Fitting an antibody Fv to a four helix bundle protein

How can an antibody cover a surface where oily side chains lie among charged ones? Burying the oily groups is generally favourable, but burying a charge without a partner is costly. The target posing this problem is a four helix bundle protein from Ignavibacteriota. All structures and binding effects here are computed, not measured, and could be mistaken.

Target sequence: MPLIKSFEELDIWKRGRLLCTTVYRASRRDLFVRDFALRDQLRRAVLSVPLNIAEGFGRRSKREFRRFLLIAHGSLAEVQTCLYIALDLQHFEQEEFKMLYDESEELSRMISGLVSRLEA

Starting Fv: VH: QVQLQQSGAEVKKPGESLKISCEASGYRFAYYWIGWVRQMPGKGLEWMGIIDVYDSDTRYSPPFQGQVTITADRSITTAYLEWSSLKASDTAMYYCARVTLIGEPVGLDPWGQGTLVTVSS VL: DIQMTQSPDSLAVSLGERATINCESSQTLQFLDGFLNLLAWYQQKPGQPPKLLISWADDRASGVPDRFSGSGSGTSFTLTISSLQAEDVAVYYCQQLYSESMTFGQGTRLEIK

Here is the predicted structure of the unmutated complex.
Amino acid sequence: MPLIKSFEELDIWKRGRLLCTTVYRASRRDLFVRDFALRDQLRRAVLSVPLNIAEGFGRRSKREFRRFLLIAHGSLAEVQTCLYIALDLQHFEQEEFKMLYDESEELSRMISGLVSRLEA
Amino acid sequence: QVQLQQSGAEVKKPGESLKISCEASGYRFAYYWIGWVRQMPGKGLEWMGIIDVYDSDTRYSPPFQGQVTITADRSITTAYLEWSSLKASDTAMYYCARVTLIGEPVGLDPWGQGTLVTVSS
Amino acid sequence: DIQMTQSPDSLAVSLGERATINCESSQTLQFLDGFLNLLAWYQQKPGQPPKLLISWADDRASGVPDRFSGSGSGTSFTLTISSLQAEDVAVYYCQQLYSESMTFGQGTRLEIK
Repeated sequence: MPLIKSFEELDIWKRGRLLCTTVYRASRRDLFVRDFALRDQLRRAVLSVPLNIAEGFGRRSKREFRRFLLIAHGSLAEVQTCLYIALDLQHFEQEEFKMLYDESEELSRMISGLVSRLEA
Repeated sequence: QVQLQQSGAEVKKPGESLKISCEASGYRFAYYWIGWVRQMPGKGLEWMGIIDVYDSDTRYSPPFQGQVTITADRSITTAYLEWSSLKASDTAMYYCARVTLIGEPVGLDPWGQGTLVTVSS
Repeated sequence: DIQMTQSPDSLAVSLGERATINCESSQTLQFLDGFLNLLAWYQQKPGQPPKLLISWADDRASGVPDRFSGSGSGTSFTLTISSLQAEDVAVYYCQQLYSESMTFGQGTRLEIK
């Protein structure tokens, strides 16, 4: 049996999934949940991360996997931008922002490293 | 900073139960798998099995299926290897290791320091 | 199960000389039909746990000296120590991480001649 049978078993997908649930919980707070434009943008960006990882894996091609990983990587930059804006608007305390940002940055580095190994 | 600390050496008799531990620190435990490796005295490395500590999905190498139980407790970032009834042939060094795949360089890194289990009459 | 066969079982090499260790798998270890070979190399010194040397068949782990290199693809892999030093005396193992069996090679003992 192959060790990795499906996208669910990829560490980057698991991390993306957990980042999504963490962001959704954090964006349900009082004033944040009512900031519809920022909330929806952040949620769309963070959902895009595991979605593109899964789609890229499903293509069963080195080149396509790399392409979709780059899209996921770009979505993480969008997440990070939204996190800064949420911090500026006081939707997060500094510690919570740092935790979410550090999670997104670690995932970004993992995806970037894998992209490098999957050269075009 | 990333560490796996294993429980201390054990001296047991055949038929006794045993549960040894592997405590992780310095990284996000739920993001990785933990594997167990046996090394019998003077012998090579043998893969025993792996646990995805996020959902407790566990996969055993065929010789170890039904012979040991691998579990994890995320609340204390600890994985376990358990025998319900030890045999003299279970005398070995047992290592835990963090399994990294795909998003990080593939391999077992870091390893625990090992737990020596001695089973004798 | 994927069988992993190392050769030689034992090797004696003079200080400063090249040491070469081979590892053969019974099946391809290429993930996604690409350059990712799910093969790792480990060094184990007496009384110590193993240490990761090489990932993805050819990628040196952090802190591993430049004299260690890995090569190969598919089913045939090589670990090379370009200029052997006394501290390199150890047993070396390859491991496939392609299948659930995650099989180790039987090990190669490296000694100073």

Numbering runs sequentially along each chain. Binder residues are marked VH or VL, and unmarked residues belong to the target. Each variant is built on the reference, the best design so far.

1. How does VH W33R/Y54V compare with the reference in predicted affinity? It falls short. In the reference, VH W33 in CDR-H1 rests against L3, while VH Y54 in CDR-H2 has no lasting contact. The variant cannot be placed reliably, so the cause is unclear.

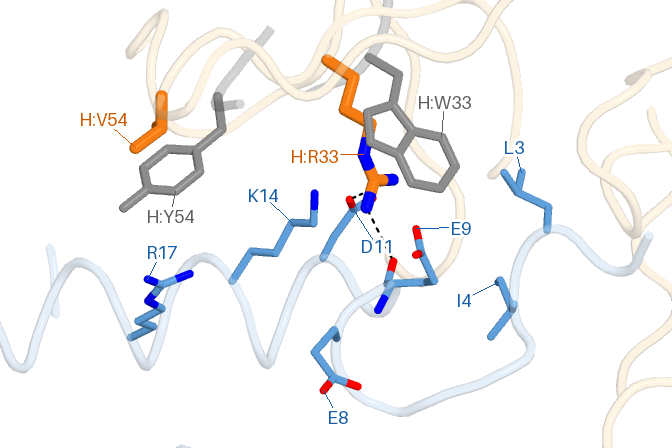
VH W33R/Y54V near target L3, D11 and K14, with old side chains gray, new ones orange and target residues blue. Throughout, dashed lines are the polar contacts of just the one model drawn; the description keeps to bonds found in a majority of the models.

2. Is VH W33R/VL F31L/L97T predicted to strengthen binding? No, it weakens it. VL F31 in CDR-L1 lies against I4 and F57, and VL L97 in CDR-L3 grazes L3. Losing aromatic surface may matter, but no dependable pose emerges to show it.

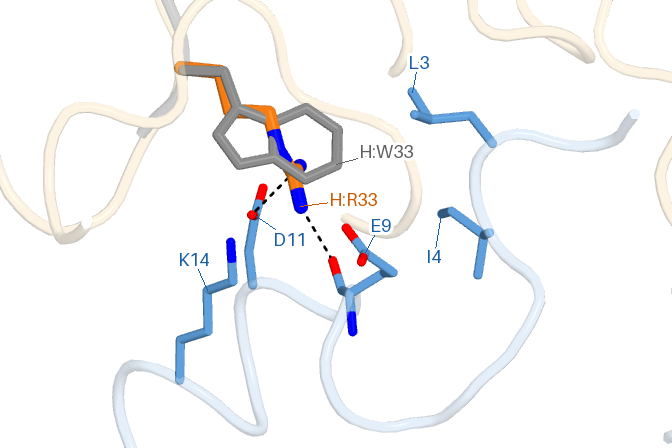
VH W33R near target L3, E9 and D11.

3. What is the verdict on VL G34W/L36D/D58E? Favourable; predicted binding rises, and this becomes the reference. In CDR-L1, VL W34 covers F57, R60, S61, K62 and F65, where glycine made no steady contact. VL D36 trades leucine's packing on L118 for salt bridges with K62 and R117, while VL E58 in CDR-L2 loses the R117 bridge. A broad ring and an acid plausibly suit this aromatic, basic patch, though the pose also shifts.

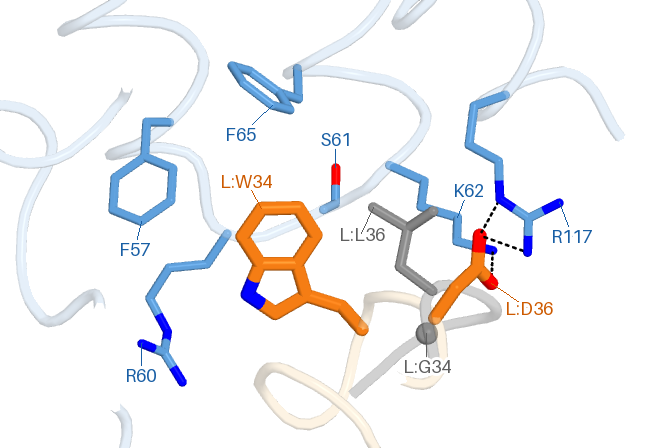
VL G34W/L36D near target F57, K62, F65 and R117, with the old binder laid onto the new pose.

4. Does VH A30S/VL L32F/E58D strengthen, weaken or preserve binding? It weakens it, by this estimate. Beforehand, VH A30 brushes L18, VL L32 meets F57 and VL E58 has no steady partner. The new pose is too uncertain to explain the decline.

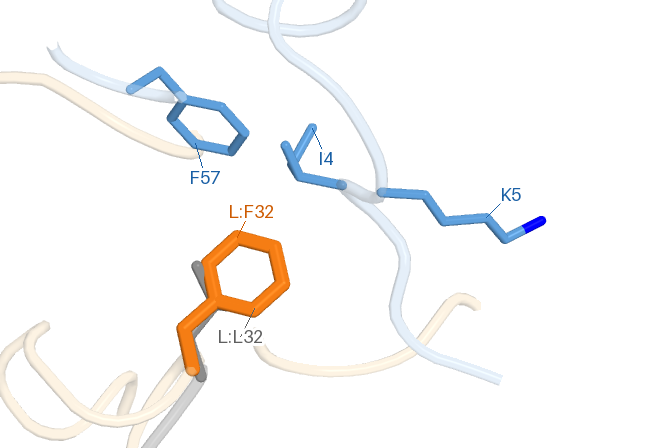
VL L32F near target I4, K5 and F57.

5. Is VH A30S/W33R likely to make the binder stickier? Yes, it is predicted to be much stickier, and both mutations carry forward. VH S30 gains a backbone hydrogen bond to R15. VH R33 replaces tryptophan's hydrogen bond to D11 with a salt bridge, despite nearby K14, which now pairs with VH D55. Both mutations appeared in earlier losing variants, so their value seems to depend on context.

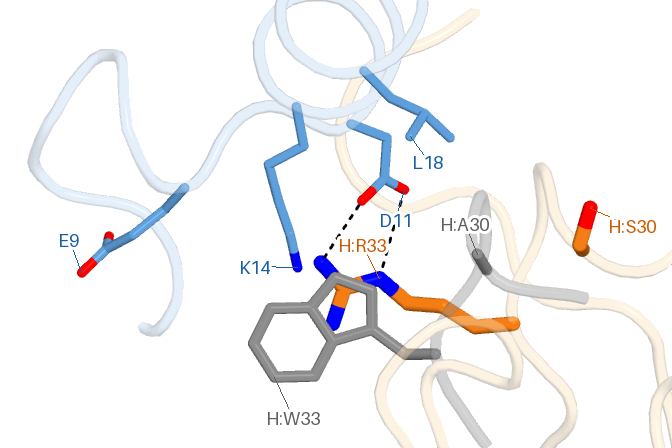
VH A30S/W33R near target E9, D11, K14 and L18.

6. How does VH R28M/VL W56I/S99Y compare in predicted affinity? It falls far short. Neutral VH M28 cannot keep arginine's salt bridge with E103, and neighbouring CDR-H1 hydrogen bonds disappear, which may explain the drop. VL I56 still meets R117, and VL Y99 reaches P2.

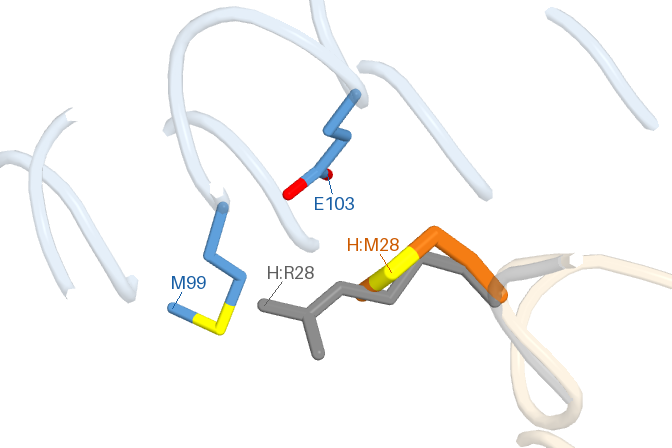
VH R28M near target M99 and E103, with the old binder laid onto the new pose.

7. Is VL L32F/E58D predicted to strengthen binding? No, it becomes much weaker. VL D58 regains the R117 salt bridge, but VL F32 only skims R60, whereas leucine met F57. The bridges from VL D33 to R60 and VH D55 to K14 vanish, suggesting a wider disturbance.

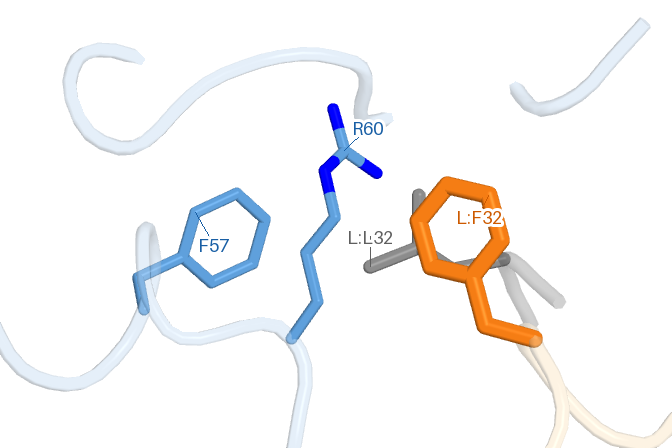
VL L32F near target F57 and R60.

8. What is the verdict on VH T100W/VL L32F/E58D? Favourable; predicted binding rises, making this the reference. VL F32 now lies against K5 and F57, VL D58 pairs with R117, and VH Y32 gains M110. Only VH T100W separates this from the previous variant, yet neither residue at that CDR-H3 position steadily touches the target. Tryptophan may act indirectly, perhaps by shaping the loops.

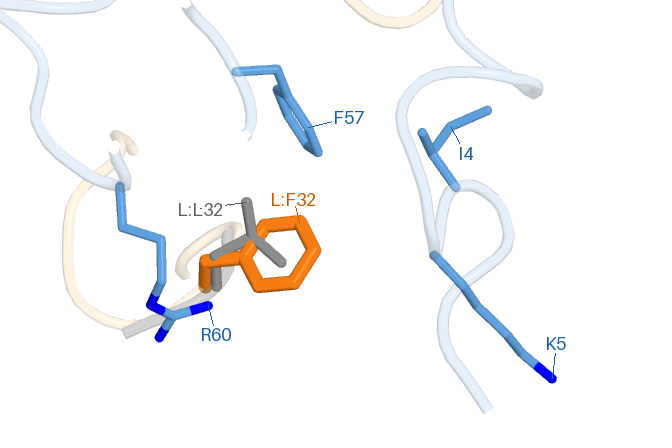
VL L32F near target I4, K5, F57 and R60.

9. Does VH S30A/Y54F/VL S99D strengthen, weaken or preserve binding? It weakens it, by this estimate. VH F54 keeps L18 and adds R15, while VL position 99 stays peripheral. VH A30 loses the backbone hydrogen bond to R15, and VH Y31 leaves L107, so serine may help seat CDR-H1.

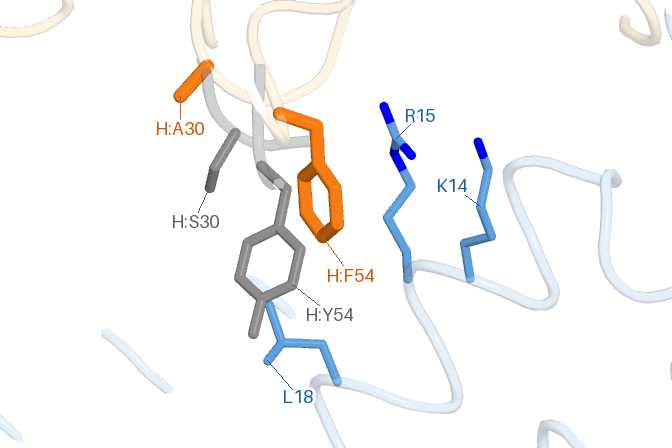
VH S30A/Y54F near target K14, R15 and L18.

10. Is VH R59Q/VL W34Y/Y98F likely to make the binder stickier? No, it is predicted to be far less sticky. VL Y34 hydrogen-bonds to the backbone of F57 and R60 but lacks tryptophan's reach to K62 and F65. VH Q59 loosens from L3, and VH I102 leaves I4 and L10, while VL F98 keeps tyrosine's contacts. Lost packing probably outweighs the polar gains.

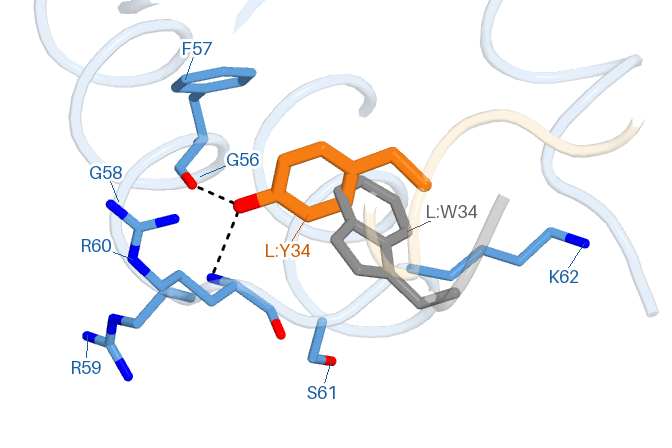
VL W34Y near target F57, R60 and K62, with the old binder laid onto the new pose.

11. How does VH Y54E/VL D59F compare in predicted affinity? It falls well below the reference. VH Y54 rests on L18, and VL D59 grazes R117. Glutamate may make a poor partner for leucine, but there is no trustworthy pose to confirm this.

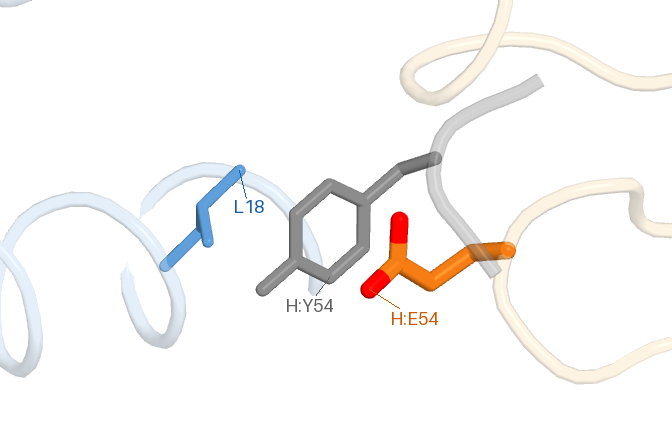
VH Y54E beside target L18.

12. Is VH D55N/VL F31D/D36L predicted to strengthen binding? No, it weakens sharply. The mutations remove acids paired with K14, K62 and R117, and put a charge where VL F31 met I4 and F57. Each could hurt, although the variant's placement is unresolved.

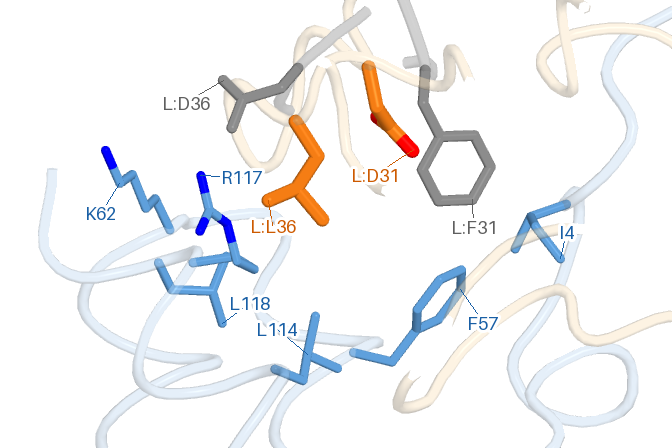
VL F31D/D36L near target I4, F57, K62 and R117.

13. What is the verdict on VH S30L/E104R/VL Y98R? Strongly unfavourable; predicted binding drops. VH L30 loses the R15 hydrogen bond, and VH R28 and VH Y31 leave E106. VH R104 still meets G113, while VL R98 keeps its backbone bond to L3 but loses P2. A loosened CDR-H1 may again contribute.

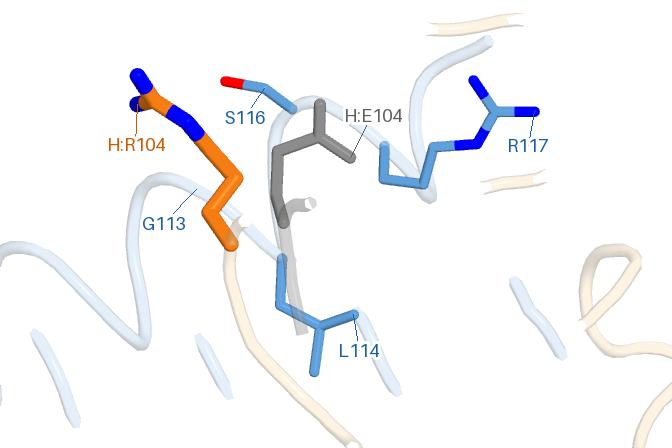
VH E104R near target G113, L114 and R117.

14. Does VH R33K/VL F35R/D59E strengthen, weaken or preserve binding? It weakens it greatly, by this estimate. VH K33 keeps the D11 salt bridge but lacks arginine's hydrogen bond to the E9 backbone. VL R35 gives up phenylalanine's packing on F65 and L118. A new bridge from VL E59 to R117 apparently cannot compensate.

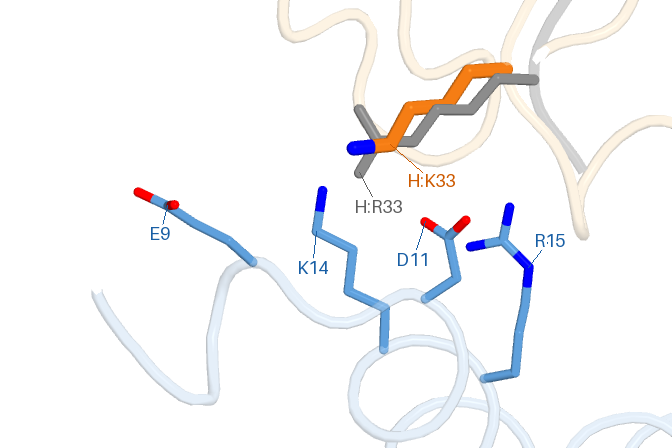
VH R33K near target E9, D11 and K14.

15. Is VH Y31N/L101F/VL F31L likely to make the binder stickier? No, the prediction is much less sticky. VH N31 still reaches R15 and E103 but loses tyrosine's spread over E106, L107 and M110. VL L31 keeps I4 but loses F57. VH F101 retains L3 and adds a backbone bond to D11, seemingly too little to offset the lost rings.

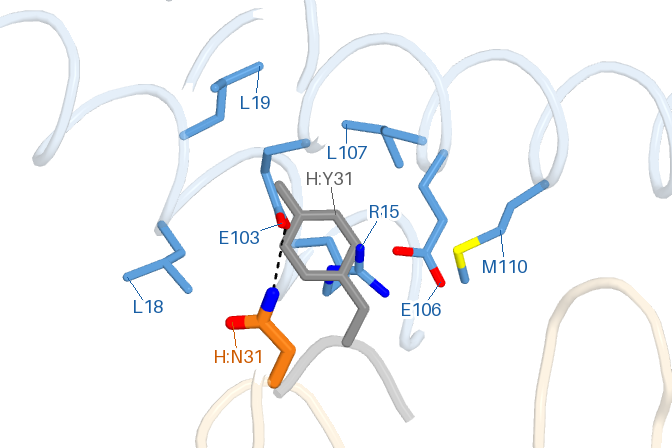
VH Y31N near target R15, E103, L107 and M110.

16. How does VH G103K/VL F32L/D58Y compare in predicted affinity? It falls far short. The mutations replace a glycine close to L114, the ring on K5 and F57, and an acid paired with R117. Crowding or lost charge pairing may contribute, but the pose is too uncertain to tell.

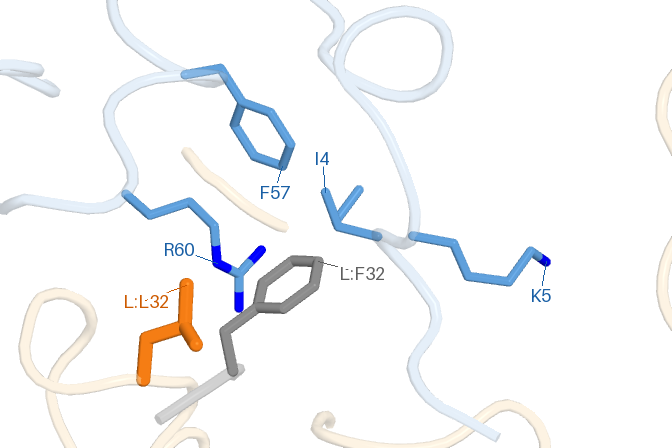
VL F32L near target K5 and F57.

17. Is VH Y32L/E104P/V106I predicted to strengthen binding? No, it becomes much weaker. VH L32 loses tyrosine's hydrogen bond to E106 and its packing on M110, and neighbouring backbone bonds to R15 disappear. In CDR-H3, VH P104 leaves G113 and may constrain the loop. VH I106 newly reaches R117, apparently without making up the loss.

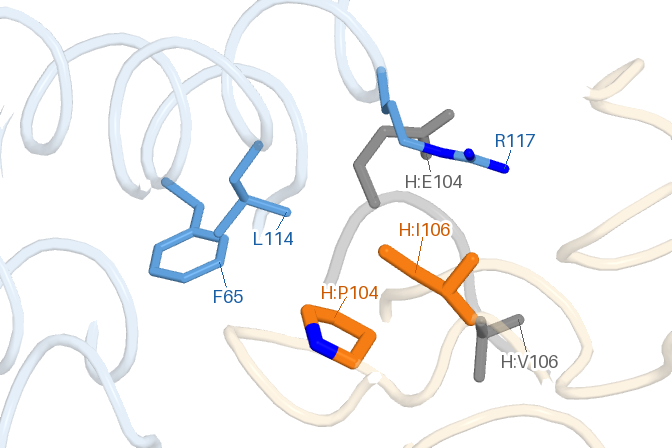
VH E104P/V106I near target F65, L114 and R117, with the old binder laid onto the new pose.

The best design overall is variant 8, which carries VH A30S/W33R/T100W/VL L32F/G34W/L36D, with VL D58 restored. Its predicted binding is far better than the start's, and its modelled interface is moderately confident.

Final Fv: VH: QVQLQQSGAEVKKPGESLKISCEASGYRFSYYRIGWVRQMPGKGLEWMGIIDVYDSDTRYSPPFQGQVTITADRSITTAYLEWSSLKASDTAMYYCARVWLIGEPVGLDPWGQGTLVTVSS VL: DIQMTQSPDSLAVSLGERATINCESSQTLQFFDWFDNLLAWYQQKPGQPPKLLISWADDRASGVPDRFSGSGSGTSFTLTISSLQAEDVAVYYCQQLYSESMTFGQGTRLEIK

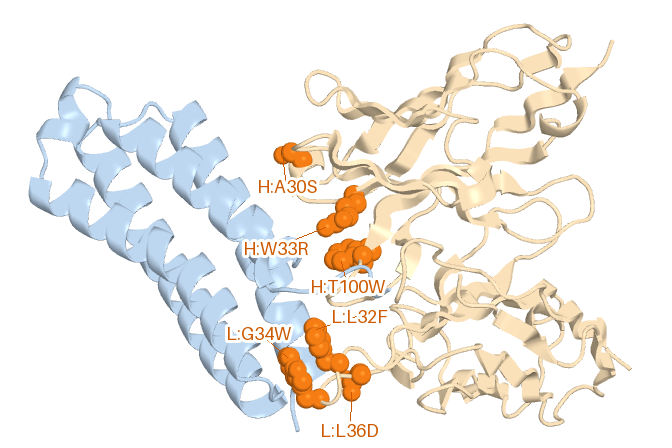
The whole final complex, with the target pale blue, the binder pale orange and side chains that differ from the start as orange spheres.

What does this target want from a binder? Because mutations came in groups, most single-position preferences are inferences. The predictions favour aromatic cover over I4, F57, F65 and L118, supplied by VL F31, VL F32, VL W34 and VL F35. They favour tyrosines at VH 31 and VH 32 across E103 to M110, a ring at VH 54 on L18, and aliphatic VH L101 and VH I102 against L3, I4 and L10.

Around this packing, they favour matched charges: arginines at VH 28 and VH 33 for E103 and D11, and aspartates at VH 55, VL 33, VL 36 and VL 58 for K14, R60, K62 and R117. Serine at VH 30 accompanies a backbone bond to R15, and tryptophan at VH 100 appears to support the final VL loops' fit indirectly.

The predictions argue against shrinking the central rings, putting charges on oily patches, removing paired charges, or assuming that an extra salt bridge will repay lost packing.